# Fitting a minibinder to a YhcG N-terminal domain

A lysine set between two glycines marked one loop of the binding site on the target, a bacterial YhcG N-terminal domain-containing protein. The binder was a 66-residue miniprotein. All structures and binding effects here were computed, and only experiments could confirm them.

Target sequence: MAKRTTPAENTVYNNIRTVLVTARQKVYSAVNSAMVEAYWEIGRQIMEAQENQRAEYGTGLIKYLSERLTKEFGKGFTVTNLKYMRQFYSVFPIGHTLCDQLSWSHYRLLIRIENEPRREFYLKECVECNWSVRQLERQITSFFYERLLATRQEGKESVKHQKSSHRKEADGRK

Starting binder: MEITYEQIKSILMDPAFLKGLTREELEDFVIALKLLDPNSRKALEEVAETQPDPEVREIIREVLAS

The predicted pose of the binder on its target:
């Protein structure tokens, strides 16, 4: 009879496999983080150039940059994408620590959210729950934030209506 | 940033990893590899020829041609 692998041997194999898969994820995340930082800085350069010049210069700057950057660096510098980079800086202007876990695709979804409390909620949940871009988009389009607020308001009103709780209702607001 | 040829292939040939990505995420990543690592072109060219998924091959080829 050929010897079978033991449960301990399989556990070691699985642990090592996880180490290698984790290393792949780290490389992917490092590439994403570097590019997110680069796109933030590009957005800063565009925004500051346009603020330092009157409106007429600002209307042509992004088109010029798109043509030149596309010619030199290739895909990734459409007018639309450069506008997103400018907007990205506008939304996160003061050295807010950009999250290493989030890609440019995540930030493109988040910056479209105009309401700041709503945007900050999805950013925080995305980081804490480690949402993929697909999951983040699903949560935004299904109005998860708004549903959560409605539930919390109902909970607060329920606690308010339990006035007899003056007698030790420390956790009644749940 | 330096990314090895083997690291690029390891990621781009892993079907479980790629399945979790949208097309836009994969495209953004391939664009980033081209921009951040001048040695990435050779690895991307090989993956464009050998990757079983035609959508992945197409994305890489579009970025390389740009």
């Amino acid at each position: 009879m050929a010897k079978r692998t033991t449960p301990a041997e399989n556990t070691v194999y699985n642990n090592i496999r996880t180490v290698l898969v984790t290393a792949r994820q780290k490389v992917y995340s490092a590439v994403n983080s570097a590019m997110v930082e680069a796109y933030w800085e590009i957005g800063r350069q565009i925004m500051e150039a346009q603020e330092n010049q009157r409106a007429e210069y600002g209307t042509g700057l992004i088109k010029y940059l798109s043509e030149r950057l596309t010619k030199e660096f290739g895909k990734g510098f459409t007018v639309t994408n450069l506008k997103y980079m400018r907007q990205f800086y506008s939304v996160f202007p003061i050295g807010h620590t950009l999250c290493d876990q989030l890609s440019w695709s995540h930030y493109r979804l988040l910056i479209r959210i105009e309401n700041e409390p709503r945007r900050e909620f999805y950013l925080k949940e995305c980081v804490e729950c480690n949402w993929s871009v697909r999951q983040l988009e699903r949560q935004i389009t299904s109005f998860f934030y708004e549903r959560l607020l409605a539930t919390r308001q109902e909970g607060k009103e329920s606690v308010k209506h339990q006035k007899s709780s003056h007698r030790k209702e420390a956790d009644g607001r749940k | 940033m330096e990314i090895t040829y083997e690291q690029i292939k390891s990621i781009l040939m892993d079907p479980a990893f790629l399945k979790g990505l949208t097309r836009e995420e994969l495209e953004d990543f391939v664009i980033a590899l081209k921009l951040l690592d001048p040695n990435s072109r050779k690895a991307l060219e090989e993956v464009a020829e050998t990757q079983p998924d035609p959508e992945v091959r197409e994305i890489i080829r579009e970025v390389l041609a740009s």

That lysine, target K75, formed salt bridges with binder E27 and E62. Elsewhere, a target helix presented R24, V27, Y28, V31 and M35 to mostly hydrophobic binder side chains, while target R108 paired with binder E24 and D28. Each candidate was made from the running best, initially the starting binder.

## 1. E25L/E27G

Evaluating E25L/E27G suggested far poorer predicted binding. In binder helix 2, E25 had rested against target V133 and E27 had paired with target K75. The candidate could not be placed reliably, so its contacts were unknown, although glycine could not have kept the salt bridge.

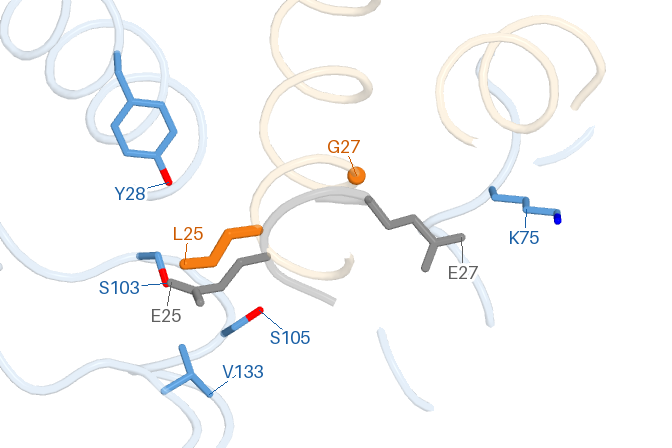
E25L/E27G near target Y28, K75, S103, S105 and V133, with old side chains gray, new ones orange and target residues blue. Dashes in these pictures mark polar contacts in a single prediction; only those that persist from model to model count as bonds in the text.

## 2. A16E/D37T

The binder carrying A16E/D37T roughly matched the running best in predicted binding. Neither loop position had held a stable target contact. E16 only grazed target R17 and T37 found no partner, so the interface changed little. The pair was not kept.

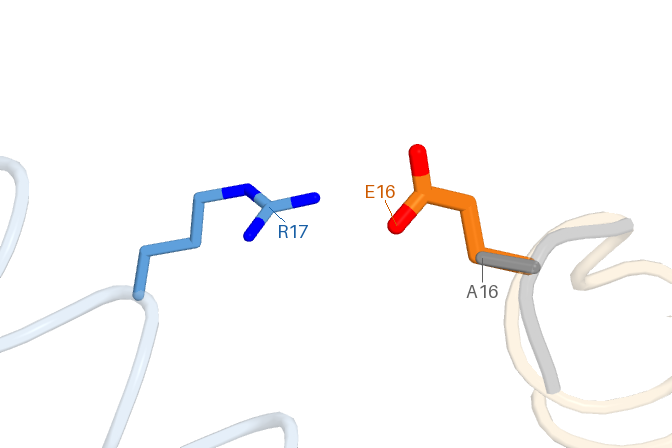
A16E beside target R17.

## 3. E24N/F29Y/E62D

For E24N/F29Y/E62D, predicted affinity fell sharply. Binder position 24 exchanged its salt bridge to target R108 for a faint touch on S105. Binder Y29 still met target Y28 and V31, and D62 still paired with K75, but binder F17 lost target Q25. The missing charge was a plausible cause, though not an isolated one.

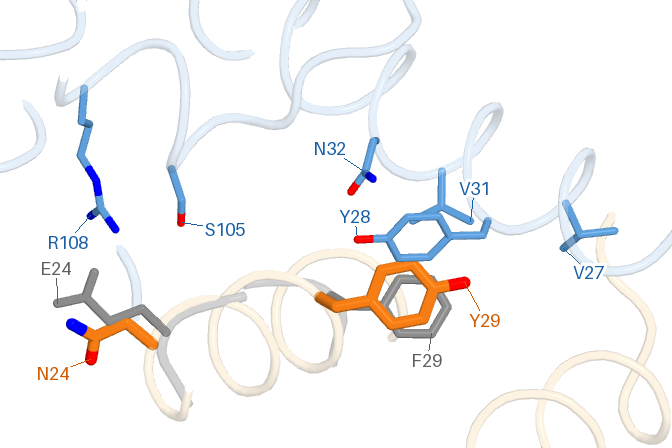
F29Y and E24N with target V27, Y28, V31, N32, S105 and R108.

## 4. K19A

For modelled binding, K19A was essentially inconsequential and was not retained. This binder loop lysine had no consistent target partner to lose. The alanine brushed target R134, while binder F17 slipped off target Q25.

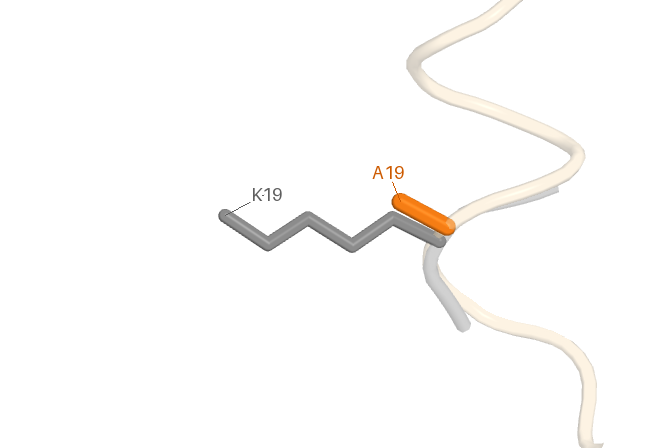
K19A, with no target residue close enough to draw.

## 5. M1L/F17I/L26I

M1L/F17I/L26I gave a binder predicted to be tighter than the running best. Terminal L1 kept target A30 and V31. Loop residue I17 lay against target R24 and Y28, where phenylalanine had met Q25 and Y28, and I26 stayed out of the interface. Binder L33 gained target V31, while binder S10 lost its hydrogen bond to R24.

The hydrophobic face may have fitted the target helix better, but no single substitution could be credited. All three were carried forward.

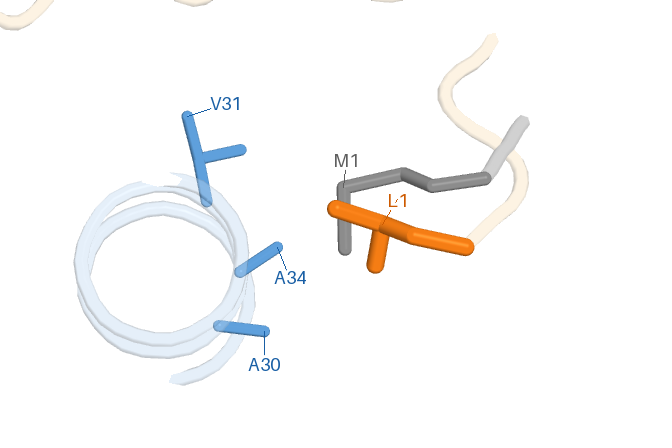
M1L beside target A30, V31 and A34.

## 6. S10E/I11E/L36M

The computed verdict on S10E/I11E/L36M was greatly worsened binding. Binder S10 had contacted target R24, I11 had covered R24 and V27, and L36 had met V31 and M35. No dependable arrangement emerged for the candidate, so the cost of burying a charge at position 11 remained only a possible explanation.

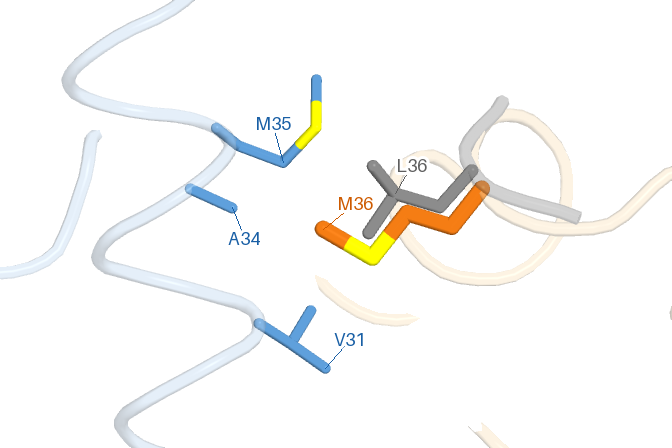
L36M with target V31, A34 and M35.

## 7. D14E/D28S

Assessment of D14E/D28S pointed to much poorer predicted binding. Binder loop residue D14 had paired with target R24, and D28 in helix 2 had bonded to target S105 and R108. One acid became longer and the other was removed, but the modelled complex was too uncertain to show the new contacts.

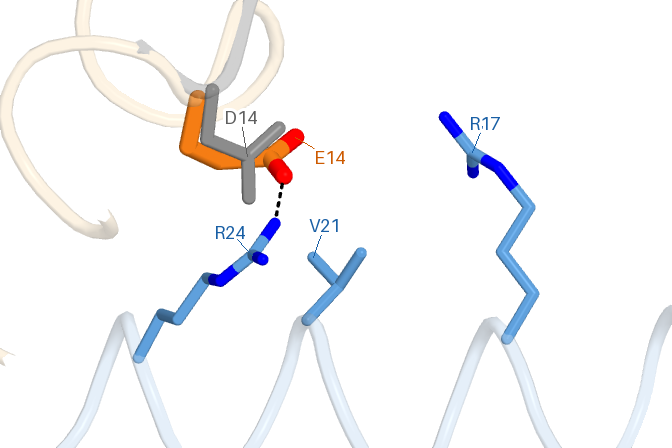
D14E with target R17, V21 and R24.

## 8. D28E/S66T

Carrying D28E/S66T, the binder underperformed the running best in modelled binding. E28 retained its bonds to target S105 and R108, adding packing on W104 and S105 and a hydrogen bond to the S105 backbone. Terminal T66 kept target G74 and the backbone bond to K75, but no longer packed against that lysine. These mixed changes did not identify a cause.

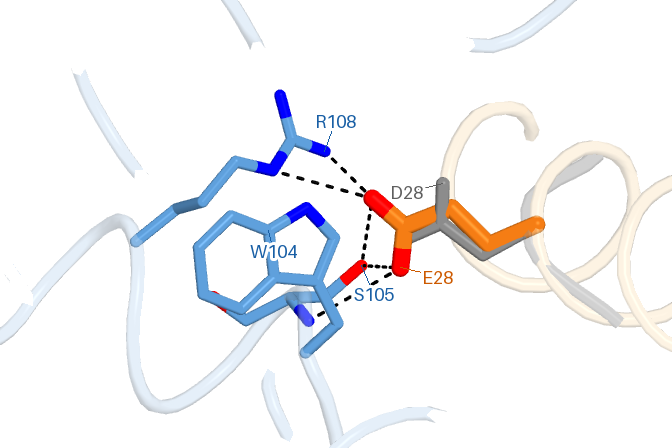
D28E with target W104, S105 and R108.

## 9. E62V

For the E62V variant, predicted affinity fell. In binder helix 4, E62 had formed a salt bridge with target K75. Valine still lay against the lysine but could not balance its charge, suggesting that nonpolar contact was an inadequate replacement.

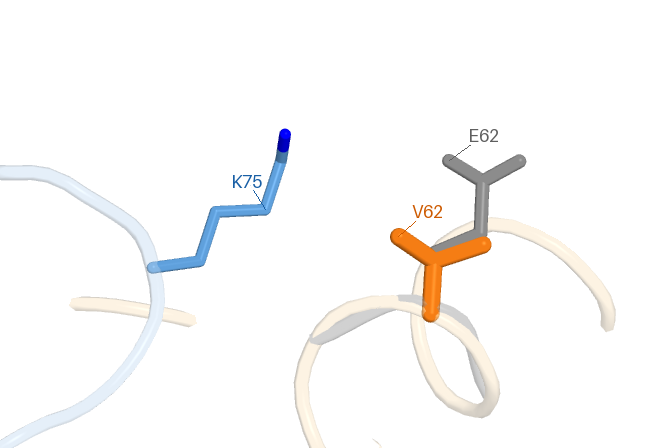
E62V beside target K75.

## 10. I11V/L36Y

For predicted binding, I11V/L36Y was harmful. V11 preserved the contacts with target R24 and V27. Y36, however, lost leucine's hold on target V31 and M35, and binder L1 also lost V31. The larger ring may have fitted this patch poorly, although the pair alone could not establish that.

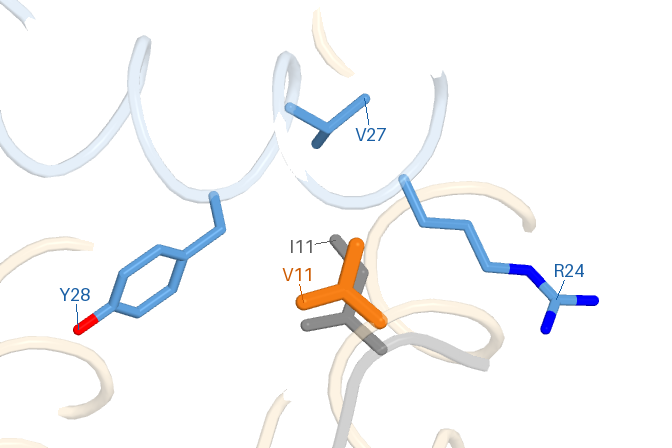
I11V with target R24, V27 and Y28.

## 11. L21I/F29L/I31L

L21I/F29L/I31L produced a binder expected to be looser than the running best. Loop residue I21 kept its backbone hydrogen bond to target R134 but lost Y28. In helix 2, L29 kept target Y28 but lost V31, while L31 still met K75. Binder I11 and L33 also lost target R24 and V31, respectively. Thinner packing along the target helix probably contributed.

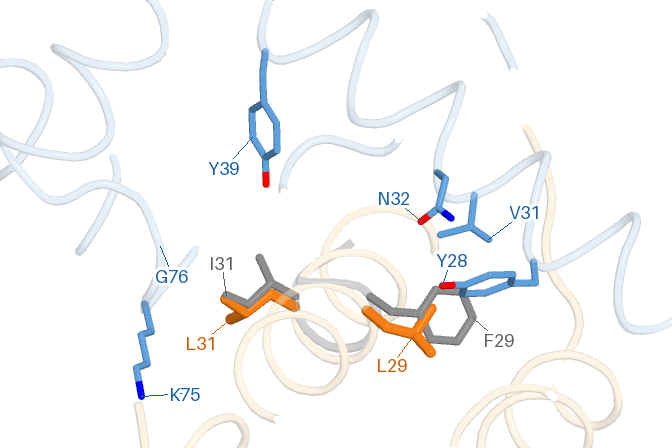
F29L and I31L with target Y28, V31, N32, Y39, K75 and G76.

## 12. E62R

The verdict on E62R was that predicted binding worsened greatly. The salt bridge to target K75 gave way to two positive charges close together. Repulsion would explain why arginine cost more than neutral valine had.

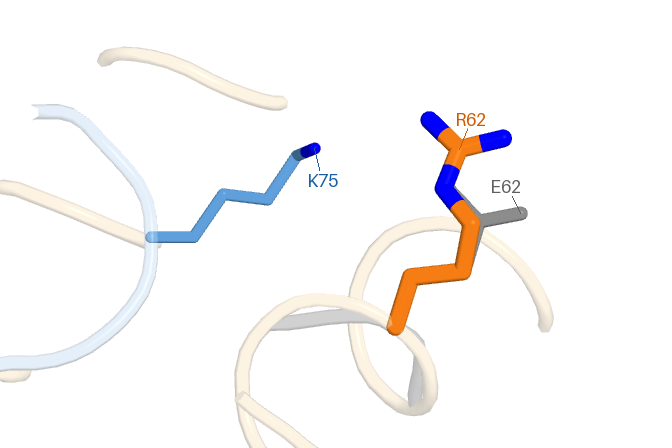
E62R beside target K75.

## 13. I17T

Evaluating I17T suggested poorer computed binding. The binder's loop isoleucine had nestled against target R24 and Y28, whereas threonine scarcely reached either. A smaller, more polar side chain probably covered the arginine's hydrocarbon stem and the tyrosine ring less well.

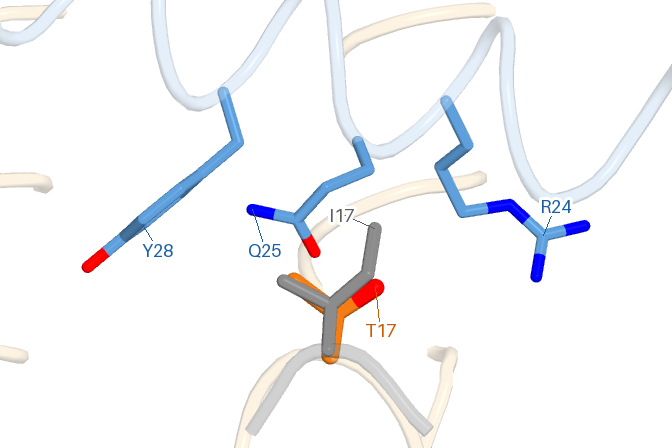
I17T with target R24, Q25 and Y28.

## 14. S10V/I31V/S66Q

The binder carrying S10V/I31V/S66Q fell far short of the running best in predicted binding. V10 still met target R24, V31 still met target K75, and Q66 preserved the contacts with target G74 and K75, including the backbone hydrogen bond. Binder L35 even gained target M35. The contacts did not explain the loss.

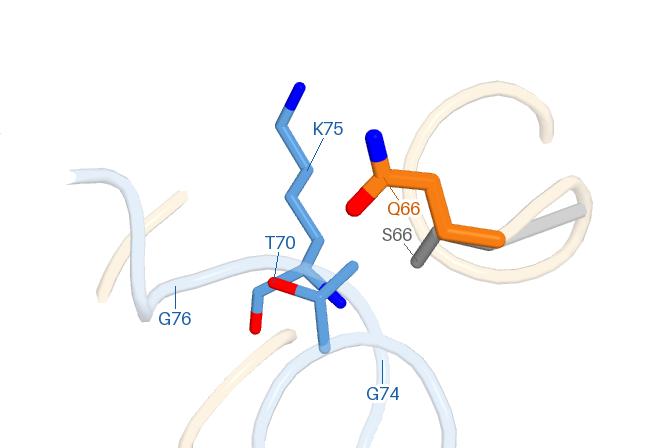
S66Q with target T70, G74, K75 and G76.

## 15. D28E

For D28E alone, predicted affinity dropped. As in candidate 8, glutamate kept the bonds to target S105 and R108 while adding packing on W104 and S105 and a backbone hydrogen bond. Extra contacts therefore did not guarantee improvement. Perhaps the longer, more flexible acid was costlier to hold in place.

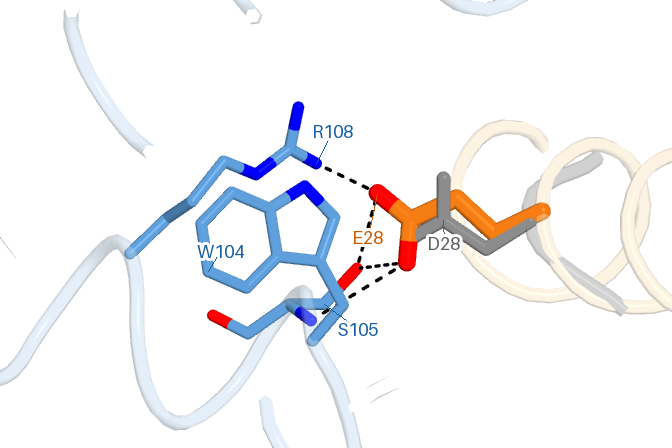
D28E beside target W104, S105 and R108.

## 16. I11V

For modelled binding, I11V was beneficial, and it entered the running best. Valine retained target R24 and V27, while binder Q7 gained contact with V27. Trimming one carbon may have let helix 1 settle more snugly. This result also pointed to L36Y as the liability in candidate 10.

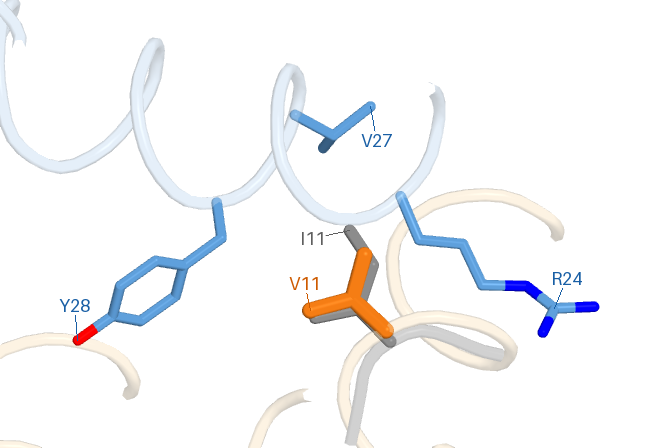
I11V beside target R24, V27 and Y28.

## 17. L36Q

L36Q yielded a binder predicted to be far looser. Leucine in helix 2 had covered target V31, A34 and M35, but glutamine only skimmed the latter two. Binder I17 and I31 also lost target Q25 and G76, respectively. Like tyrosine before it, the polar amide seemed a poor substitute for an aliphatic side chain on this nonpolar patch.

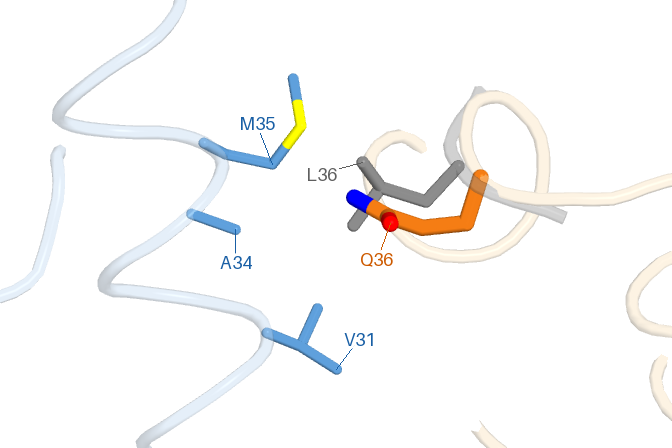
L36Q with target V31, A34 and M35.

## 18. S10G/D37T

The computed verdict on S10G/D37T was improved binding, and both substitutions were kept. In helix 1, glycine only grazed target R24, where serine had pressed against it, and neighbouring binder V11 gained target Y28. Loop position 37 remained without a stable partner. Removing a side chain may have allowed a closer approach, but neither substitution was tested alone.

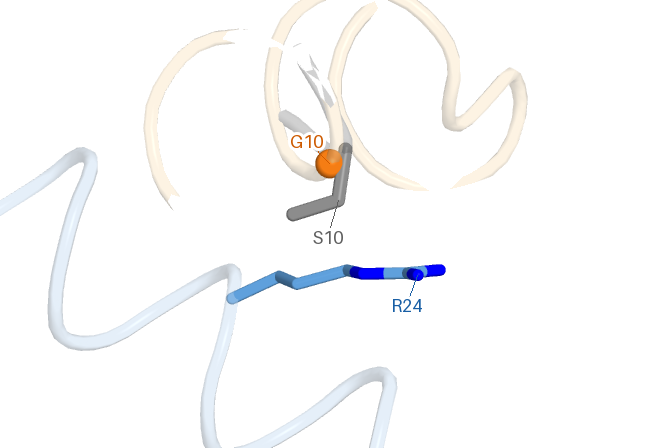
S10G beside target R24.

## 19. V63T

Assessment of V63T suggested essentially unchanged predicted binding, and it was not adopted. Valine and the similarly shaped threonine both made only glancing contact with target K75 from helix 4, so the added hydroxyl apparently mattered little.

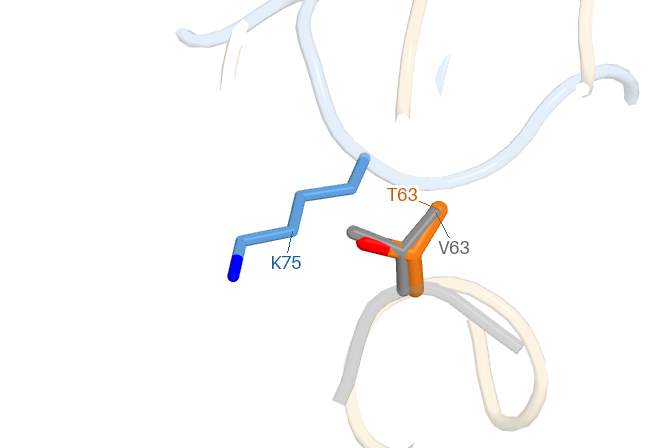
V63T beside target K75.

## The resulting design

Candidate 18 was the overall best, carrying M1L/S10G/I11V/F17I/L26I/D37T. Its predicted binding was far better than the starting binder's, and its interface was modelled with confidence.

Final binder: LEITYEQIKGVLMDPAILKGLTREEIEDFVIALKLLTPNSRKALEEVAETQPDPEVREIIREVLAS

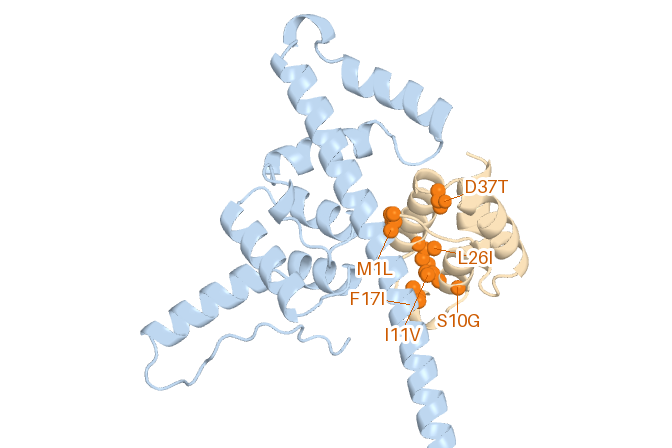
The final complex, with the target pale blue, the binder pale orange and side chains that differ from the start as orange spheres.

## What this target wanted

The predictions favored closely fitted hydrophobic side chains along the target helix: binder V11 and I17 around target R24 and Y28, binder L21 and F29 against Y28, and binder L36 over V31, A34 and M35. Binder L1, I3 and L33 added cover on target V31, and L35 reached F73 and F77. Valine was preferred to isoleucine at binder position 11, and the best design had glycine beside it.

Around that core, the favored design placed acids opposite the target's basic residues: D14 at R24, E24 and D28 at R108, and E27 and E62 at K75. Single substitutions most directly supported a negative charge at binder position 62 and aspartate over glutamate at 28.

The predictions argued against polar replacements at binder positions 17 and 36, probably against an aromatic ring at 36, and strongly against a positive charge facing target K75.